Student: The target is a lysozyme inhibitor LprI family protein from Paraburkholderia.

Target sequence: MLLMLGSFTPSRVNAQSIYSERFDYKLYRSSAAYFLGKSTAWIDELCKAQHNASQEDMDQCAHREFEDADDKLNKELRLFSEKAARNDKSLKADNYPLAWPYFKNSQDAWVQYRDNYCYGETYGLGQASMRYIVFWGCMERITKSRLQELKAPDAG

Starting minibinder: MPSWPKAFSDERLIHLIEYAIHQMEELAEELKSGDLSSADRKEIIRELESYEKFLKVMLEELEERRKKQ

Modelled complex:
């Protein structure tokens, strides 16, 4: 049995790569999967008050806020699409152009805008321990802004 | 002034500032331990520098918000 005088200092050097490398947020598990087995009250306390949370805990707190905004946006989009589908039936019957294809295309373009903008802000930091908090914060902000846009009185 | 701090509410901004300070205190204590390889010491210093940059930007944003009130 060898007391490892030759053991490396491995984990901090490897952790550097996750704070500087390219990532695809769509491959990440949900914050619910990360916090499996924790109550909502426990998670709320961790995310709002604890200063001794791990870096990954804090990243997932920010991720959770984005997921909440994204869920609300998706619900609002579902309502919007149902209304557009009903109106398009009347437009089609009168041989008018349909509206939903253009709204769908605009939403697809908006997703591309949000993702690229937030990747750009994040990668622009270079190596940064807090980079995922910045990324999820950016995603949340832009998603909430879109939600407000869709809920404005003259948006229908 | 970078735009990313604007994503945070006042409460969240303050919490993240306090979190960053706590992380820097933990890292500073780790530097004192005396068990560190040269590579580990360099990485802790790099992490401290990362938190310092983050903290500076967050404090500047908090100050800008204070001026607007």

Tutor: Every structure and every effect on binding here comes from a model's predictions, and none is measured.

Student: What happens with Y19F, H22D, L36P and D40E in the binder?

Tutor: This variant is far less likely to bind, by the model, so the starting design remains the template. In that design, Tyr19 on the binder's second helix lies against target His51, Met58 and Met130 and hydrogen-bonds to the target backbone, while binder His22 also meets His51. The variant has no reliable placement, so the missing hydroxyl cannot be weighed against the new charge or the loop proline.

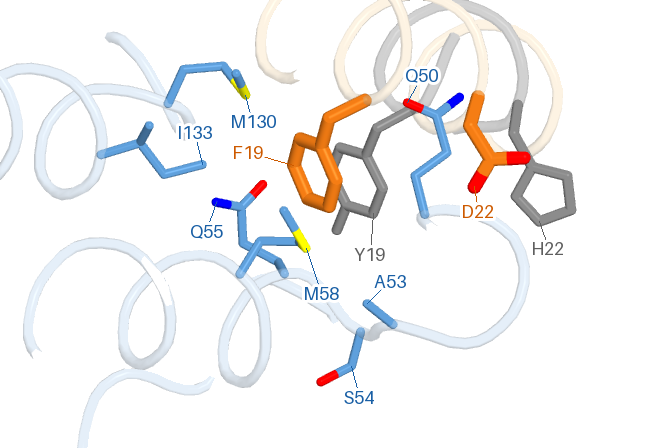
Y19F and H22D near target Gln55, Met58 and Met130, with old side chains gray, new ones orange and target residues blue. Here and below, any dashes link polar atoms that lie close in one sampled model; a bond that most other predictions lack is treated as absent in the text.

Student: What about R12A and E30Q?

Tutor: They rank lower. Both sit on the second helix. Shortening binder Arg12 removes its contact with target Ala62, and neutralizing binder Glu30 ends a salt bridge to the target's own Arg12. That arginine also parts from binder Glu43, Ile44 and Glu47, suggesting that a whole patch loosens.

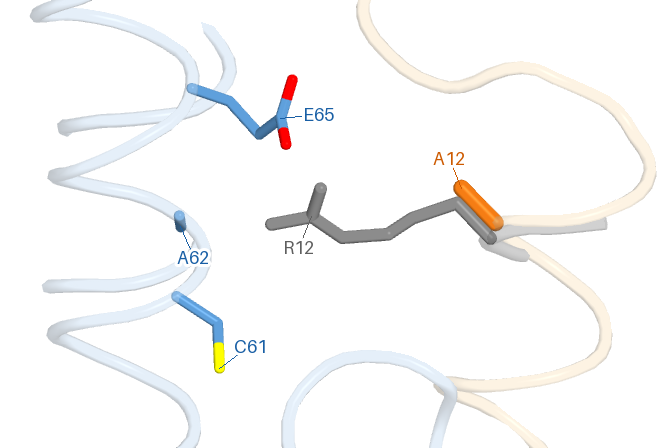
Binder edit R12A beside target Cys61, Ala62 and Glu65.

Student: And E30M with E47R?

Tutor: The modelled interaction gets weaker. Binder Glu30 and Glu47 reach target Arg12 from the second and third helices, and both salt bridges disappear. Methionine has no charge to offer, and the new arginine may repel the target's.

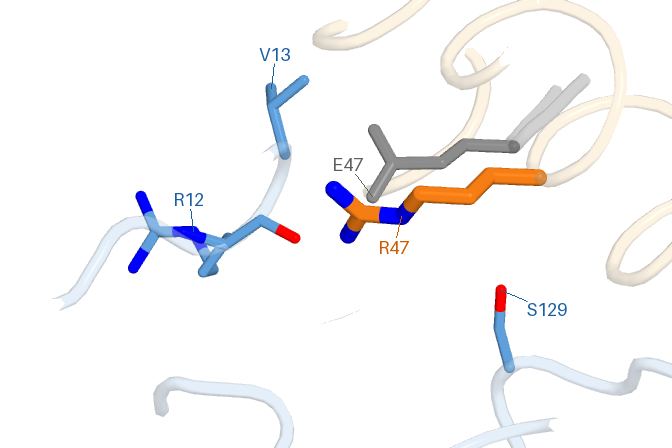
E47R with target Arg12, Val13 and Ser129.

Student: How do Y19Q, E30K, E47K and F54M fare?

Tutor: They bring a large predicted loss, and the model cannot place the binder with confidence. Lysines replace the acids that pair with target Arg12, and aromatic rings that rest on target Met130 are removed. Either change could contribute.

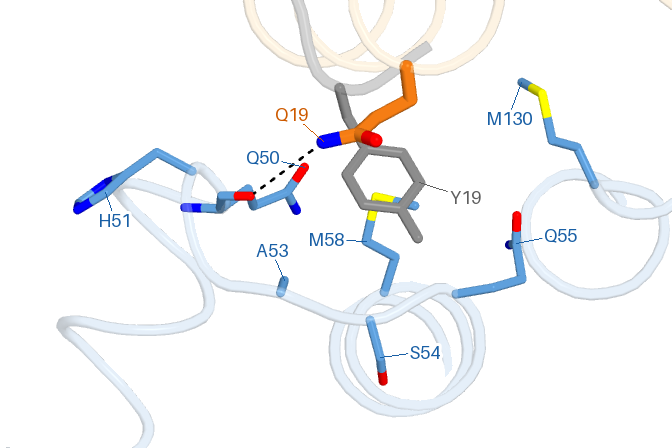
Y19Q among target His51, Gln55, Met58 and Met130.

Student: What do Y19H and F54T do?

Tutor: They give a large predicted gain, and this variant becomes the template. Binder His19 hydrogen-bonds to target Gln55 and sits against it and Met58, giving up the tyrosine's contacts with His51 and Met130. On the third helix, Thr54 keeps target Met130 but loses Val134, and binder Met58 now reaches Met130 too. A compact polar ring may suit the area around Gln55, though neither edit is tested alone.

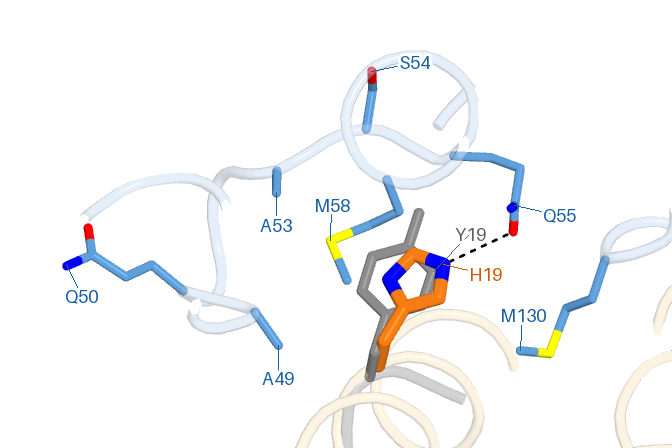
Y19H near target Gln55, Met58 and Met130.

Student: From there, what about L16A, H19Y, E47D and Y51F?

Tutor: That is a poorer predicted binder. On the second helix, Ala16 loses most of the leucine's packing against target Met130 and Ile133. The shorter binder Asp47 bonds to target Ser129 in place of Arg12, and Phe51 lacks the hydroxyl that bonded to target Gln55. Binder Tyr19 keeps the histidine's partners, so the contacts point more toward the other edits.

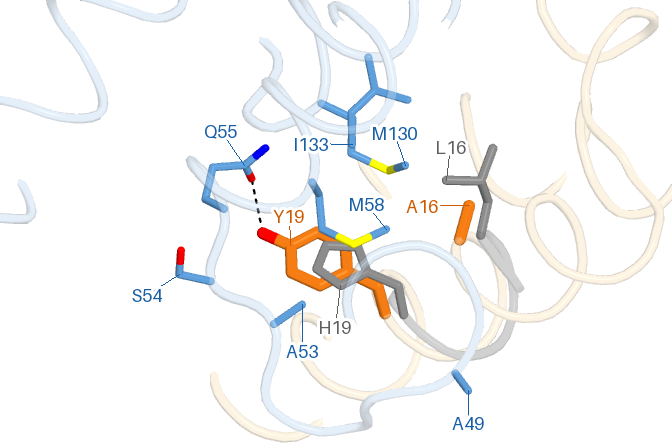
H19Y and L16A with target Gln55, Met58, Met130 and Ile133.

Student: What comes of K6E, L16M, E30Q and T54L?

Tutor: The variant ranks lower, and the binder shifts position. Its Glu6 meets target Arg141, Met16 adds target Met58, and Leu54 adds target Leu125. However, binder Gln30 loses the salt bridge to target Arg12, and the first helix's hydrogen bonds to target Glu121 are rearranged. The added packing apparently does not make up for the rest.

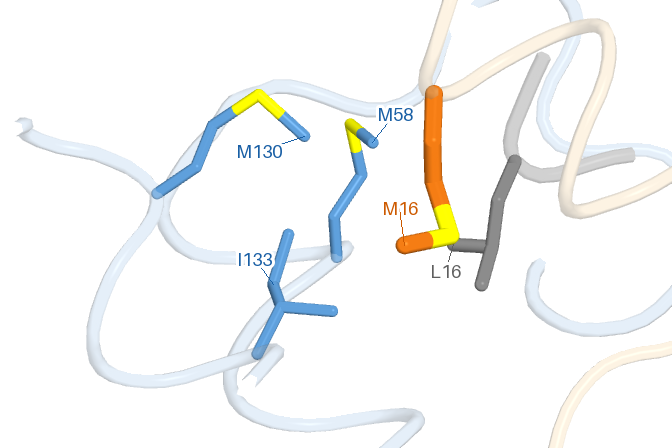
L16M beside target Met58, Met130 and Ile133.

Student: And A7L with H22T?

Tutor: The modelled interaction gets much weaker. Ala7, on the binder's first helix, lies against target Gly137, where the lack of a side chain allows a close approach. Leucine meets target Cys138 instead and may be too bulky for that fit. Binder Thr22 also loses the histidine's contact with target His51, so the cause could lie at either site.

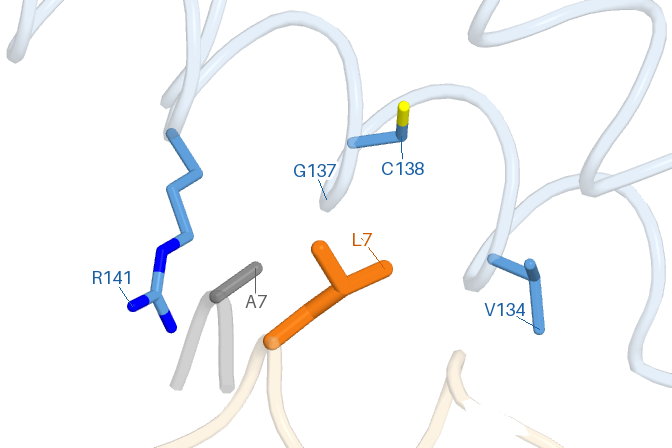
A7L facing target Val134, Gly137, Cys138 and Arg141.

Student: How about E47V and Y51F?

Tutor: This pair is a large predicted loss. Binder Val47 cannot form the salt bridge to target Arg12. Binder Phe51 keeps the ring's packing against target Gln55, Ser129 and Met130, but loses the hydrogen bond to Gln55. This stretch of the third helix seems to need its polar groups.

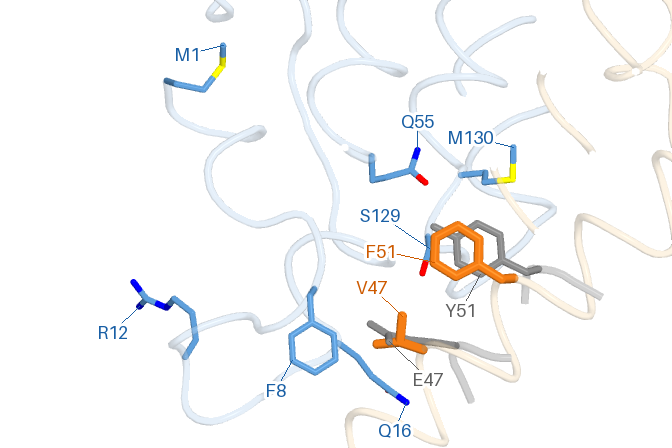
Y51F and E47V near target Arg12, Gln55, Ser129 and Met130.

Student: What happens with R12E, I45L, L48I and T54Y?

Tutor: The result is a better predicted binder, and all these edits pass into the template. The binder shifts, and Tyr54 spreads across target Leu125, Gly126, Met130 and Val134 while hydrogen-bonding to the backbone of Gly126 and Ala128. Tyrosine plausibly suits a hydrophobic patch bordered by exposed loop backbone. Binder Glu12 only grazes the target, and Leu45 and Ile48 make no lasting contact, so Tyr54 offers the most visible explanation, although it is not isolated.

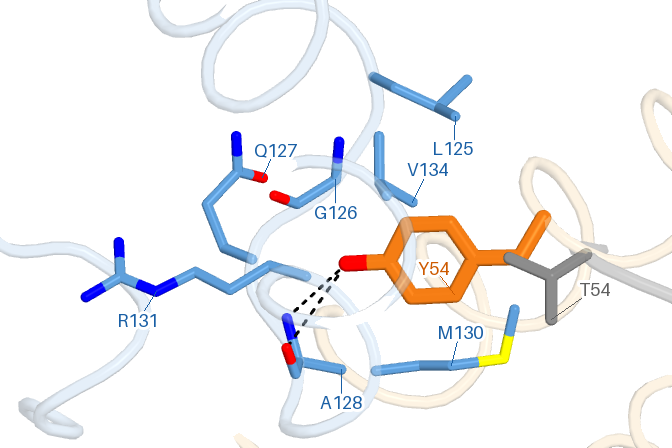
T54Y with target Leu125, Gly126, Ala128, Met130 and Val134.

Student: What do A39E and E43Q do to that template?

Tutor: The ranking is essentially unchanged, and the template is kept. Early in the third helix, Glu39 loses the alanine's contact with target Ala15, and Gln43 loses the hydrogen bond to target Ser17. These contacts may matter little, or be offset by new ones such as binder Glu47 against target Ala128.

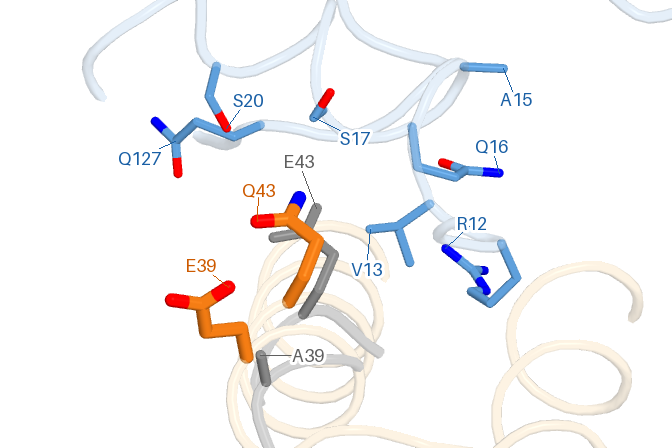
E43Q and A39E near target Ala15, Gln16 and Ser17.

Student: And P2G with S3G?

Tutor: They rank far lower. Both glycines, at the binder's N-terminus, make backbone hydrogen bonds to target Glu121, so the local contacts do not explain the drop. Farther away, binder His19 stops packing against target Gln55. Replacing a rigid proline and its neighbor with glycines might leave the start of the first helix too flexible.

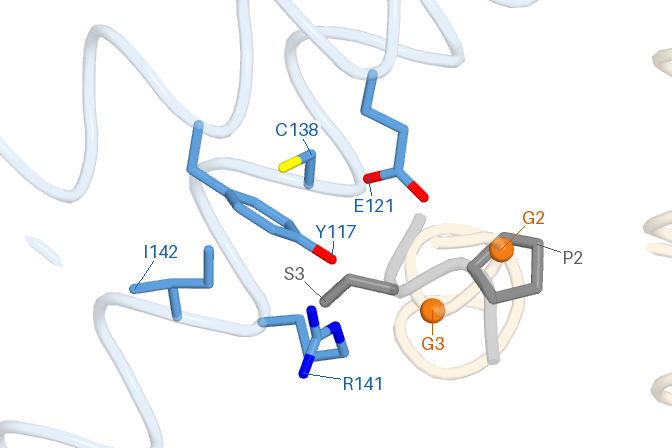
S3G and P2G beside target Tyr117, Glu121 and Arg141.

Student: How do K6E, A7V, L16R and H19I fare?

Tutor: Binding becomes much less likely by the model, which finds no dependable arrangement for the complex. Judging from the template, binder Arg16 would bring a charge against hydrophobic target Ile133, Ile19 could not keep the hydrogen bond to target Gln55, and Val7 might crowd target Gly137. Their separate effects are unknown.

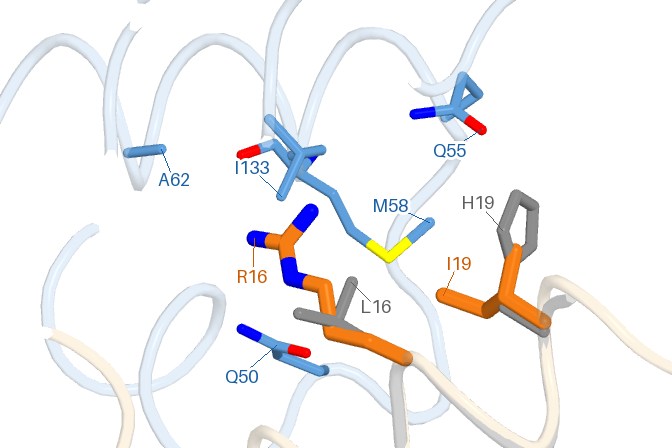
L16R and H19I laid onto the template's pose, near target Gln55, Met58 and Ile133.

Student: What about S3G, D40N, E43R and Y51Q?

Tutor: This is a far poorer predicted binder, with an uncertain position on the target. In the template, binder Tyr51 lies against target Ala128 and Met130 and bonds to Ser129, and glutamine lacks its broad ring. The edits at binder positions 40 and 43 also remove negative charge near target Arg12, which may add to the loss.

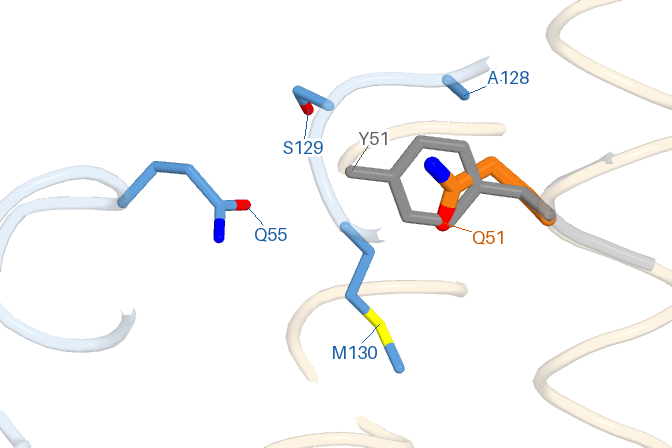
Y51Q laid onto the template's pose, with target Gln55, Ala128, Ser129 and Met130.

Student: What comes of E47H and M58I?

Tutor: The modelled interaction weakens sharply. Binder His47 touches target Gln127 and Ala128 but gives up the salt bridge to Arg12. Further along the third helix, the shorter, branched Ile58 hardly reaches target Met130. Every variant replacing Glu47 so far ranks lower, though always with other edits present.

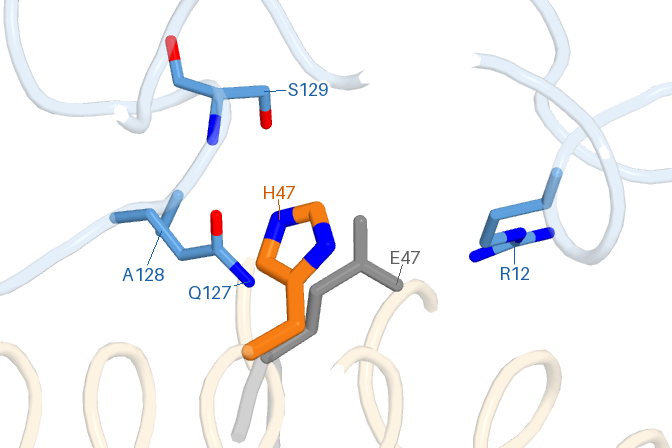
E47H among target Arg12, Gln127, Ala128 and Ser129.

Student: And E12N, H19D, R46V and Y54F?

Tutor: They produce a large predicted loss. Without the hydroxyl, binder Phe54 keeps target Met130 and Val134 but loses Leu125 and the bonds to the loop backbone. Binder Asp19 still bonds to target Gln55, yet lacks the histidine's packing. New contacts from binder Asn12 to target Gln50 and from Val46 to target Gln127 evidently do not compensate. This fits a need for both a ring and a polar group at positions 19 and 54, without proving it.

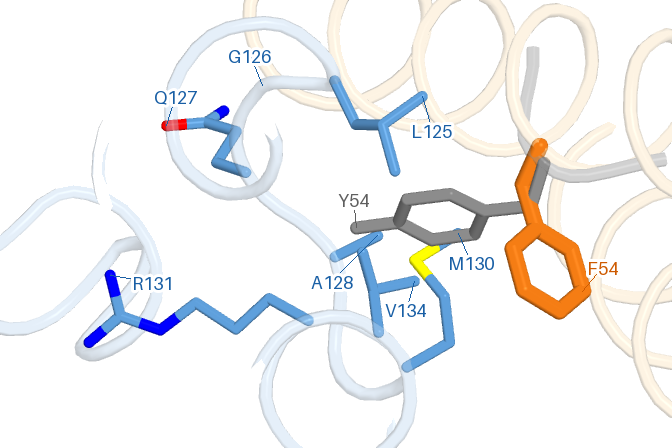
Y54F beside target Leu125, Gly126, Ala128, Met130 and Val134.

Student: What happens with A39I, E43S, I44A and Y51L?

Tutor: The variant ranks far below the template. Binder Leu51 keeps only target Ala128, losing Met130 and the hydrogen bond to Ser129. Binder Ala44 no longer rests against target Arg12, and positions 39 and 43 lose their partners. Since A39E with E43Q is tolerated, positions 44 and 51 are the likelier causes.

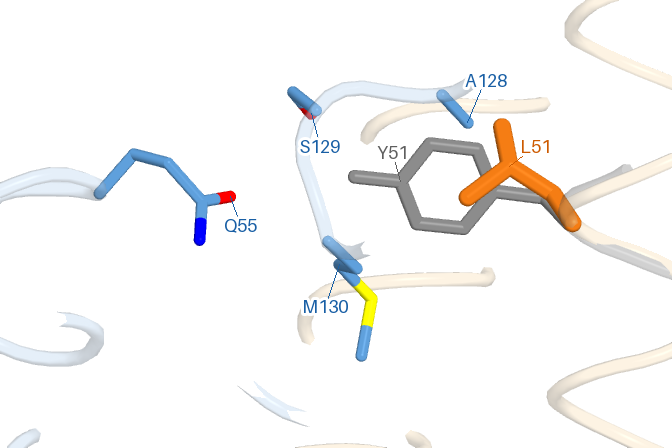
Y51L with target Gln55, Ala128, Ser129 and Met130.

Student: How about F8W and K53L?

Tutor: The model rates this variant much less likely to bind and gives it no trustworthy placement. Binder Phe8, in the loop after the first helix, fits among target Ala62, Ile133 and Gly137, where tryptophan may be too large. Binder Lys53 lies against target Leu125, so its replacement could matter as well.

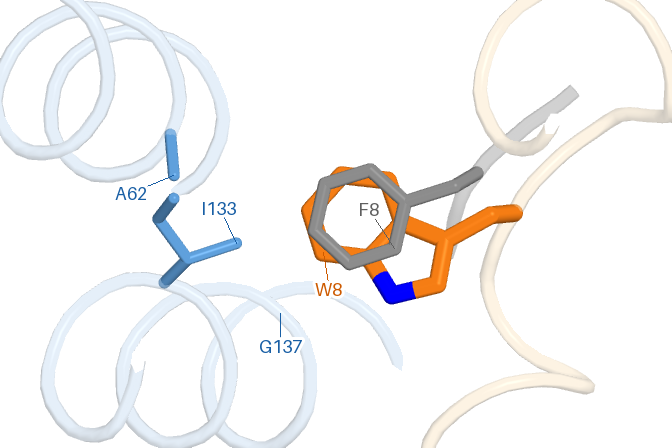
F8W laid onto the template's pose, among target Ala62, Ile133 and Gly137.

Student: What do S3G, H15V, Q23A and D40R do?

Tutor: They leave the prediction about level, and the template stays. Binder Gly3 retains a backbone bond to target Glu121, Val15 keeps target Gln50, and position 23 has no regular partner either way. Target Arg12 loses its contacts with binder positions 40 and 44 and its salt bridge to Glu30, so these seem dispensable here. The tolerance of S3G also suggests that the earlier loss with P2G involves the proline or the paired glycines.

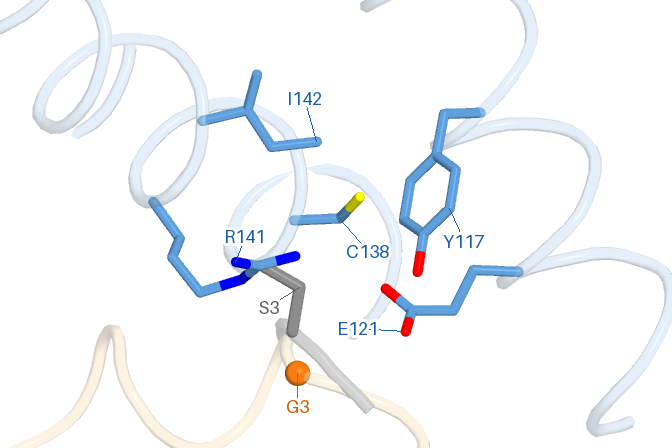
S3G near target Tyr117, Glu121 and Arg141.

Student: Which design is best overall?

Tutor: It is the current template, which carries R12E, Y19H, I45L, L48I and F54Y relative to the start, with position 54 passing through threonine. It is a far better predicted binder than the starting design, and its interface is confidently modelled.

Final sequence: MPSWPKAFSDEELIHLIEHAIHQMEELAEELKSGDLSSADRKEILREIESYEKYLKVMLEELEERRKKQ

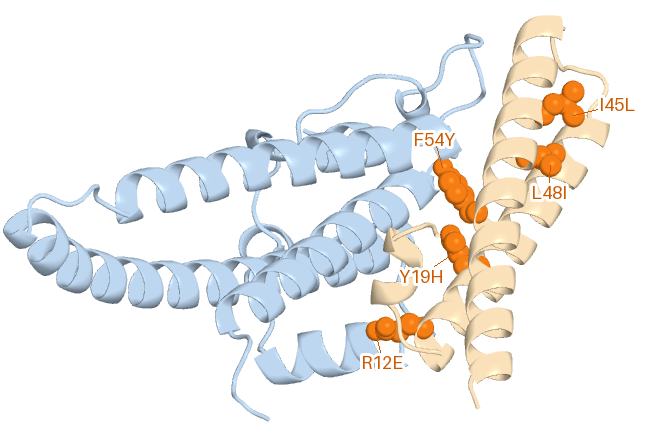
The final complex, with the target pale blue, the binder pale orange and side chains that differ from the start as orange spheres.

Student: So what does this target want from a binder?

Tutor: The predictions favor covering the hydrophobic surface around target Leu125, Met130, Ile133, Val134 and Gly137. The binder does this with Trp4, a small Ala7, Phe8, Leu16 and Met58. Along the borders, they favor rings that also hydrogen-bond: binder His19 at target Gln55, and binder Tyr51 and Tyr54 at the target loop from Gly126 to Ser129. Binder Glu47 supplies an acid long enough to pair with target Arg12, while binder positions 15, 23, 39, 40 and 43 tolerate at least some substitutions.

The predictions disfavor extra bulk at binder positions 7 and 8, a tiny or charged residue at 16, paired glycines at the N-terminus, and giving up Glu47 or the tyrosines at 51 and 54. Because every variant combines edits, each of these preferences remains an inference.